Q: What is the target?

A: It is a phage tail assembly protein from unclassified Opitutaceae, possibly just one domain of it. The binder is a helical minibinder of 68 residues. All structures and binding effects described here are computed, not measured in a laboratory.

Q: The sequences are as follows.

Target: MTTIKLKHPFKKADGTECSEVTIRRPLVRDLRIMHNSGGTDFDKEARLAGNLAELSPEDIDRMDGADFLEVSKAAAGFISPRATT

Starting binder: SEEIERKFDEFDRLLDRFIEVLRDSRDEAEMRAILAEMKRIARYLRENGAELGPPQGAAIQVAEAILQ

This is the structural model for those sequences.
């Protein structure tokens, strides 16, 4: 698991403050859900990152863009980037 | 291929720089230059048979949205 401290804490959909994100390692199920979801690369990555961080799509939408990029990059680090080449 | 791996490594470094500039100065000219380089690498990789995954595509899409 990897914990990322957010530079821009945000209020989650359930009303609680989120100042850090803990990302678990992906299971095959997480990857299958991501690959089977429709939409753009952003939609797929947001689905994966959300599942690993236990954040809803609404929560992801409320994150600062730089913080999201940090979370997305950390999530990708658990998966070999070259596995998709 | 060693060249393909170098290009992925370069993409990762450019993404790191983009995030750094975004958090620090938000210098749009530098950010646009970095994004242009990221897009050029993505094009190179596709043209050379490499398949980009959602993390690389998402990074470009988020960067574009920030700079629109």
């Amino acid at each position: 698991m990897t914990t990322i401290k957010l530079k821009h804490p945000f209020k989650k959909a359930d009303g609680t403050e989120c100042s850090e994100v803990t990302i678990r390692r992906p299971l095959v199920r997480d990857l299958r859900i991501m690959h089977n979801s429709g939409g753009t690369d952003f939609d797929k990555e947001a689905r994966l990152a959300g599942n690993l961080a236990e954040l809803s799509p609404e929560d992801i939408d409320r994150m600062d863009g730089a913080d999201f990029l940090e979370v997305s990059k950390a999530a990708a680090g658990f998966i070999s980037p070259r596995a998709t080449t | 291929s060693e060249e393909i791996e170098r290009k992925f490594d370069e993409f990762d470094r450019l993404l790191d720089r983009f995030i750094e500039v975004l958090r620090d100065s938000r210098d749009e000219a530098e950010m646009r230059a970095i994004l242009a380089e990221m897009k050029r690498i993505a094009r190179y990789l596709r043209e050379n048979g490499a398949e980009l995954g959602p993390p690389q595509g998402a990074a470009i899409q988020v960067a574009e949205a920030i700079l629109q």

Where is the site?

A: It lies mostly on target helices, with a hydrophobic patch of F42, F68 and L69 bordered by polar and charged residues. The binder's first helix runs along the target's A66, L69, E70 and K73, reaching K7 and R82. Its third helix meets the target's T40 to E45 stretch and the patch.

Q: Mutations are always in the binder, and each step is compared with the running best, initially the starting design. What do D9M and Q61M do?

A: The design ranks about the same, so neither is kept. Binder position 9 loses its salt bridge to target R82. M61 still touches target F42 but cannot make glutamine's hydrogen bonds to T40 and the F42 backbone. Those polar links seem dispensable at this stage.

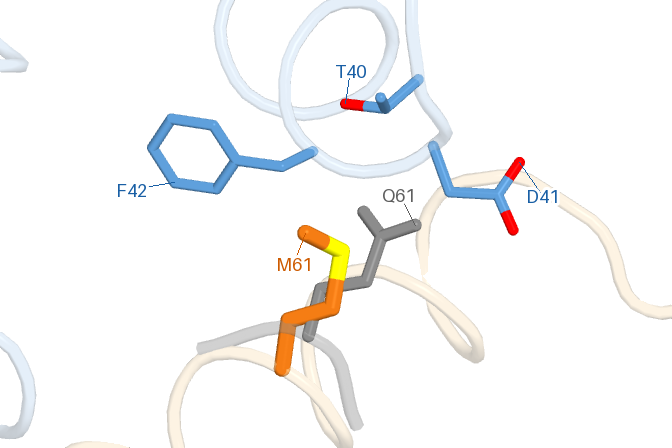
Q61M beside target T40, D41 and F42, with the old side chain gray, the new one orange and target residues blue. In every panel, a dashed line is a polar contact in that particular model; the text counts only contacts that most of the models share.

Q: What about D9S with L52Y?

A: The pair is predicted to be harmless, but brings no gain and is dropped. The bridge to target R82 disappears again, and the binder's new loop tyrosine only grazes target D41.

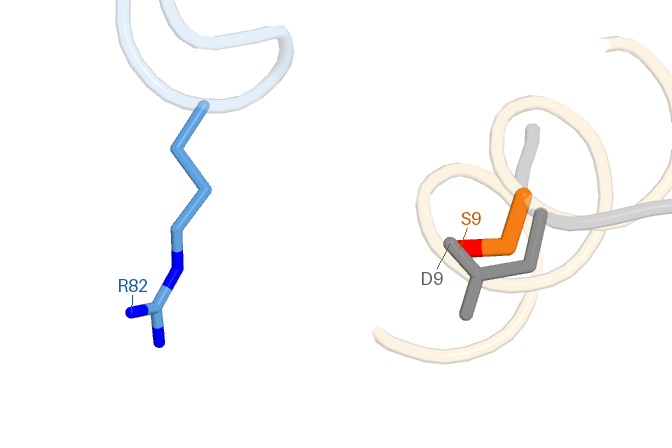
D9S with target R82.

Q: How do F8L, R23E, P54T and Q61E fare together?

A: They rank better and all enter the running best. Binder L8 touches target R82, as the phenylalanine did. E23 gives up arginine's salt bridges to target D67 and E70, but hydrogen-bonds to H8 and stays against K7 and A66. T54 shifts from target M34 and K44 toward D41 and E45. E61 keeps the bonds to target T40 and the F42 backbone and adds one to the D41 backbone.

Both glutamates sit near target aspartates, so the new hydrogen bonds may offset some repulsion, though no single mutation can be credited.

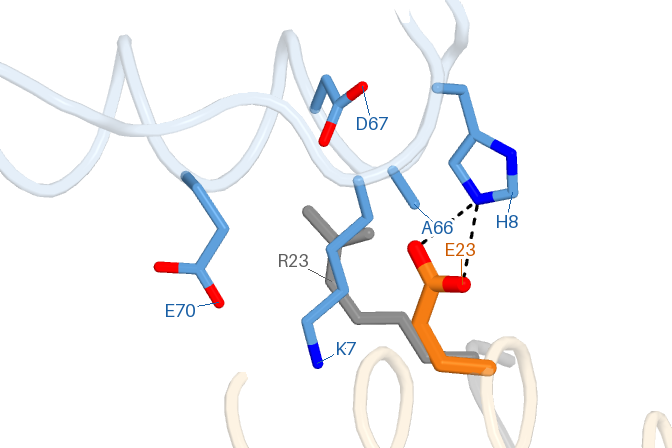
R23E among target K7, H8, A66, D67 and E70.

Q: And P55Q?

A: It is predicted to be helpful and is carried forward. Proline touches target E45 and A76, and the longer glutamine also reaches S72. A flexible polar side chain plausibly suits this partly polar surface. Binder L8 loses touch with target R82.

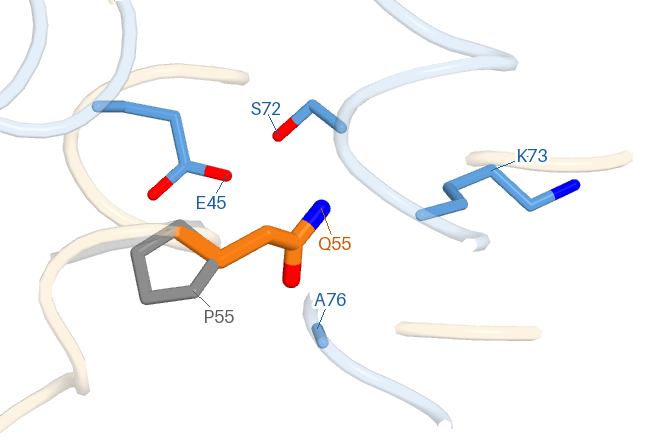
P55Q with target E45, S72, K73 and A76.

Q: What comes of T54N, Q55L, A58W and I66S?

A: The variant ranks far worse and is discarded. No reliable binding pose emerges, so its contacts are unknown. In the running best, binder A58 sits against target D41, F42 and E45, where tryptophan may not fit. But the other mutated positions also touch the target and could share the blame.

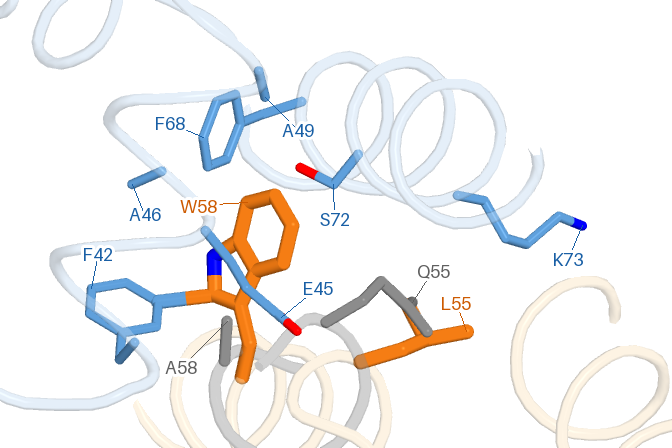
A58W and Q55L with target F42, E45, A46, A49, F68, S72 and K73.

Q: Suppose the mutations are A33R, E37R, T54V and Q55M.

A: That set is predicted to be very harmful and is not kept. Binder positions 33 and 37 have no lasting target contact before or after. V54 retains target M34, D41 and K44 and adds E45, while M55 has the same neighbors as glutamine. The contacts do not explain the drop, though lost polarity beside charged target residues could contribute.

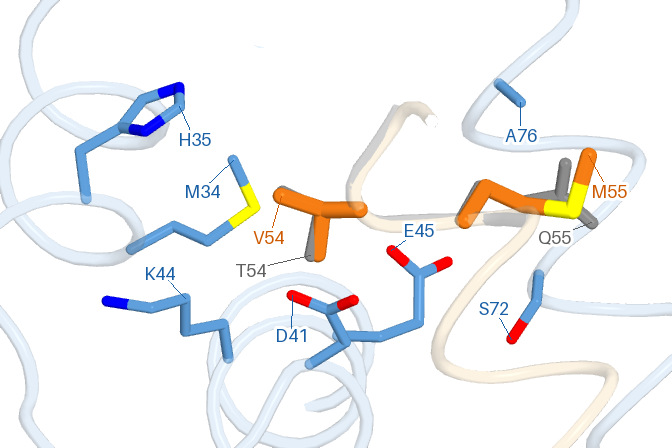
T54V and Q55M with target M34, H35, D41, K44, E45, S72 and A76.

Q: What does V62Y do?

A: It ranks far worse, so valine stays. Binder V62 nestles against target F42, G65, F68 and L69, whereas tyrosine keeps only G65 and L69. The first helix is affected too, with binder I19 leaving target L69 and E70 for A66. The ring is probably too large for the patch and displaces the binder.

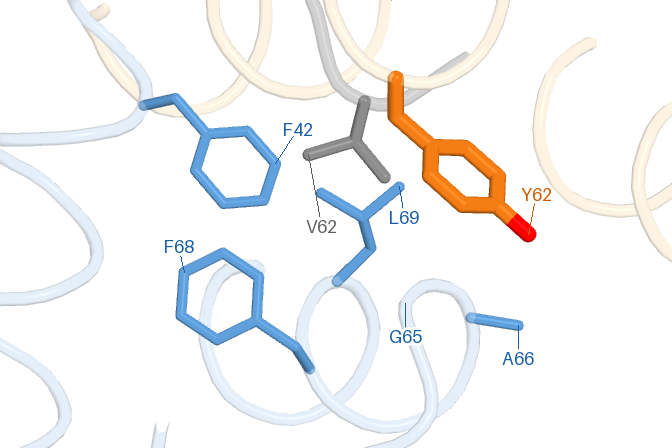
V62Y with target F42, G65, A66, F68 and L69.

Q: And T54N by itself?

A: This is predicted to be harmful and is rejected. Threonine rests against target M34, D41 and K44. Asparagine keeps M34 and K44 and hydrogen-bonds to D41, but binder A58 loses its contact with D41. Threonine's compact shape may matter more than the added bond.

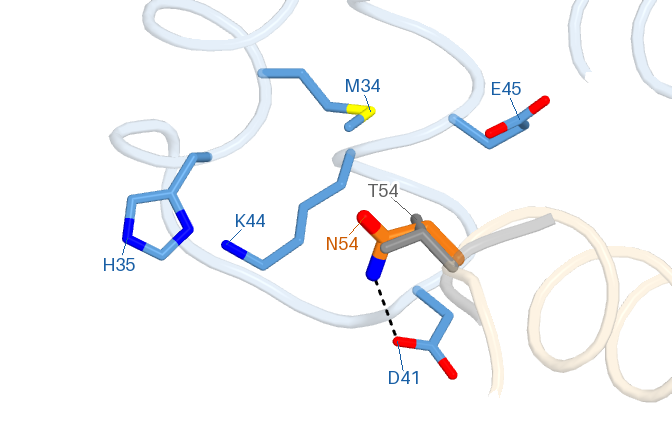
T54N with target M34, H35, D41, K44 and E45.

Q: What happens with A42R?

A: The design ranks better and becomes the running best. Binder position 42 lies in the second helix, with no steady target contact as either alanine or arginine. Any benefit is presumably indirect, perhaps through the binder's fold or overall charge.

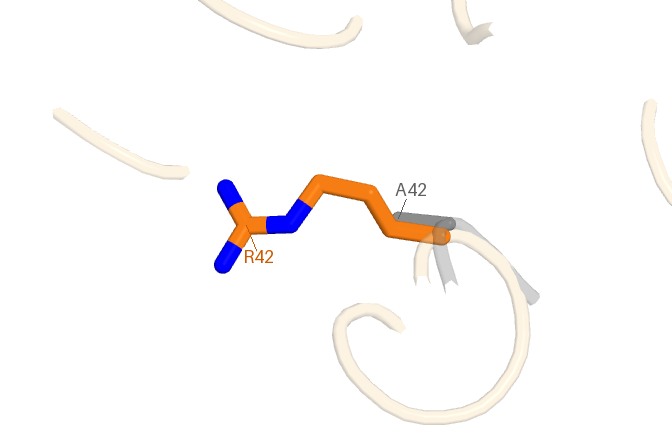
A42R, with no target residue close enough to be drawn.

Q: How about G53T and A58S?

A: Together they are predicted to be helpful, and both are kept. Binder loop position 53 just brushes target D41 before and after, and S58 meets target D41, F42 and E45, as alanine did. A small hydroxyl may suit that acidic rim, but the contacts reveal neither the reason nor which mutation is responsible.

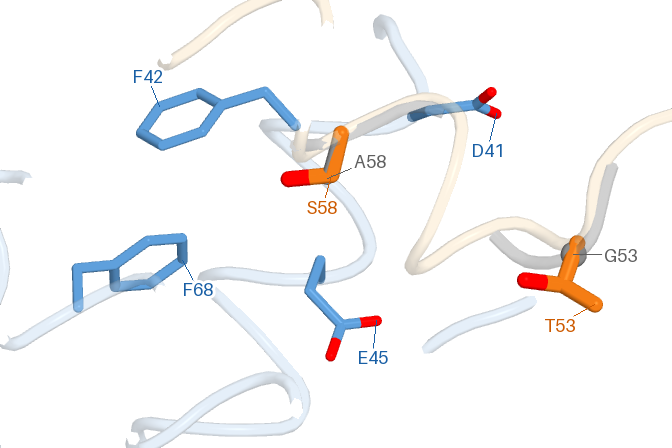
A58S and G53T with target D41, F42, E45 and F68.

Q: What is the effect of E5R, L15F, Q55V and E61T?

A: They rank far worse and are set aside. The prediction cannot place this binder with confidence. Binder E5 has no steady contact to lose, but L15 lies against target L69 and K73, Q55 against E45, S72 and A76, and E61 bonds to the T40 to F42 stretch. Disturbing both contact helices at once may be too much.

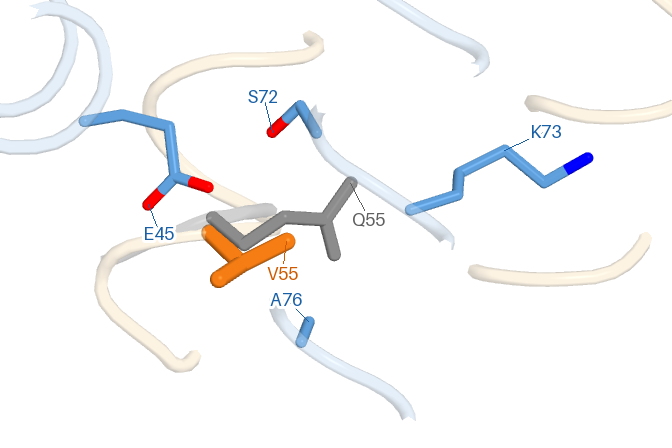
Q55V, overlaid on the running best's pose, with target E45, S72, K73 and A76.

Q: And L22F with E23Y?

A: The prediction is that they are very harmful, so neither stays. Binder F22 touches target A66, as leucine did. Y23 remains against target K7, H8 and A66, but trades the H8 hydrogen bond for bonds to D67 and the A66 and D67 backbone. Binder E61 also sits less closely against target T40. Losing the H8 bond or adding two bulky rings could be the cause.

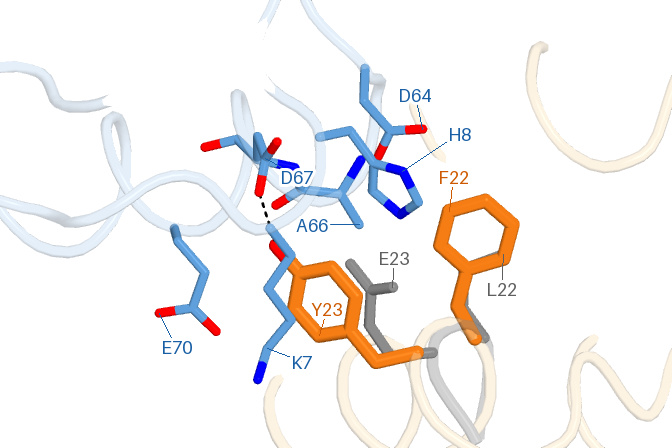
E23Y and L22F with target K7, H8, D64, A66, D67 and E70.

Q: What does E61L do?

A: It ranks far worse, and glutamate is retained. Leucine still touches target F42 but forfeits the hydrogen bonds to T40 and the D41 and F42 backbone, while binder S58 slips off F42. A carboxylate suits backbone NH groups, which probably outweighs the nearby negative charge of D41. Since Q61M was tolerated alongside D9M, the cost may be specific to giving up glutamate in this later design, or to leucine's shape.

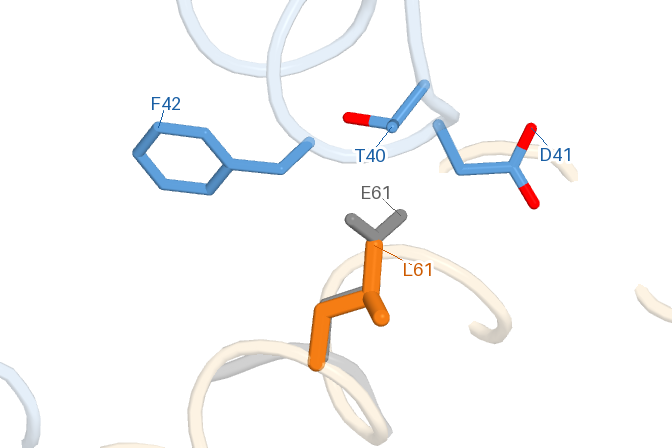
E61L with target T40, D41 and F42.

Q: What about T54L?

A: Leucine there is predicted to be harmful and is not adopted. In the current running best, binder T54 touches target D41 and K44, and leucine adds M34. As with asparagine, a larger side chain seems to fit less well, even with the extra contact.

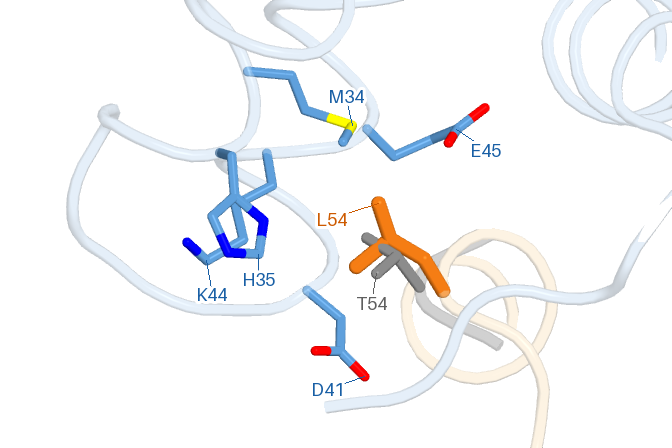
T54L with target M34, H35, D41, K44 and E45.

Q: How do D9K and I19A turn out?

A: The result ranks far worse and is dropped. Binder K9 swaps the salt bridge with target R82 for a contact with T85. A19 no longer reaches target L69 and E70, and binder L15 loses K73. Losing the bridge was tolerated earlier, so the missing isoleucine is the likelier cause, although lysine might also repel R82.

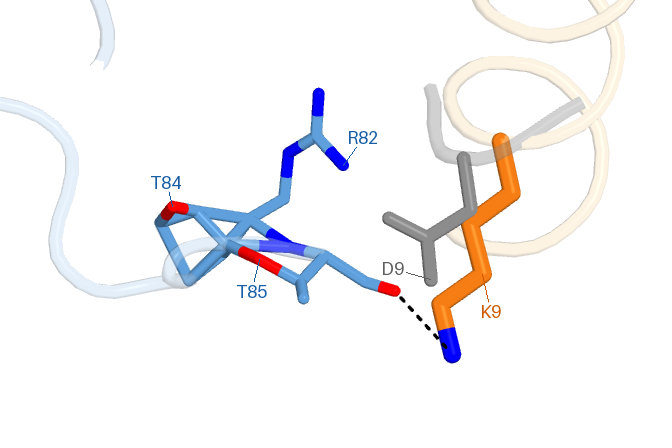
D9K with target R82, T84 and T85.

Q: And E23D together with I66T?

A: They are predicted to be harmful, leaving the running best unchanged. Binder D23 keeps the hydrogen bond to target H8 and forms a salt bridge with K7, but the shorter side chain loses A66. Binder position 66 gives up its faint contact with target G65. Either loss could matter.

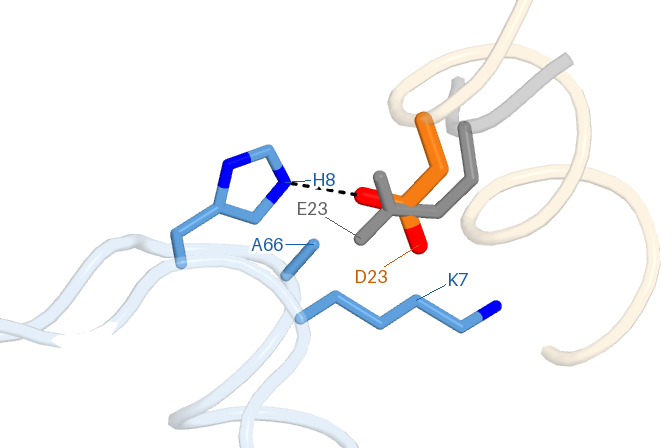
E23D with target K7, H8 and A66.

Q: What does E23Q do?

A: It ranks worse, so E23 remains. Glutamine keeps only target K7, losing A66 and the hydrogen bond to H8, and binder L15 comes away from target L69. Relief from the negative charges of target D64 and D67 apparently does not compensate.

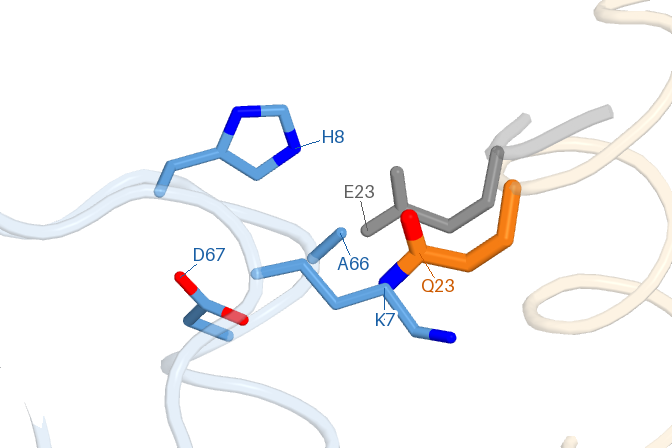
E23Q with target K7, H8, A66 and D67.

Q: Which design is best overall?

A: The one carrying F8L, R23E, A42R, G53T, P54T, P55Q, A58S and Q61E. It ranks far better than the start, and its predicted interface is confident.

Final binder: SEEIERKLDEFDRLLDRFIEVLEDSRDEAEMRAILAEMKRIRRYLRENGAELTTQQGSAIEVAEAILQ

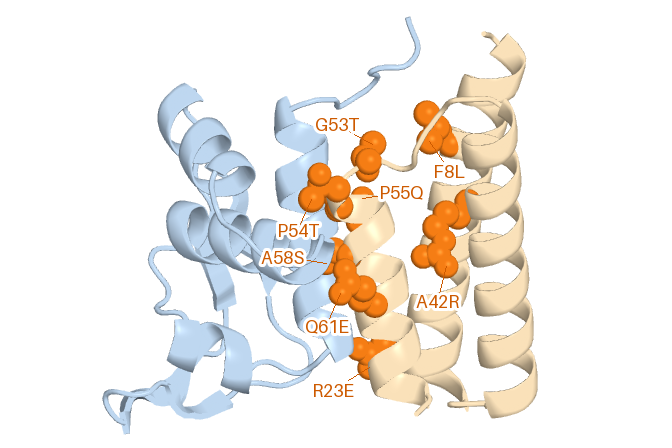
The final complex, with the target pale blue, the binder pale orange and side chains that differ from the start as orange spheres.

Q: What does this target want from a binder?

A: The predictions favor a close-fitting hydrophobic center. Binder V62 covers target F42, F68 and L69, with L15, F18 and I19 gathered around L69 and L22 against A66. Around that center they favor glutamate at binder position 61 for the target's T40 to F42 stretch, and at 23, where it spans K7, H8 and A66. Along the target's acidic rim, the preferred binder residues are a compact threonine at 54, glutamine at 55 and a small side chain at 58. Binder D16 pairs with target K73 but is untested, while the bridge from binder D9 to target R82 appears optional.

The predictions argue against a bulky ring at binder position 62, larger side chains at 54, replacing either key glutamate and, less certainly, shrinking I19. An added hydrogen bond or contact does not by itself make a design rank better.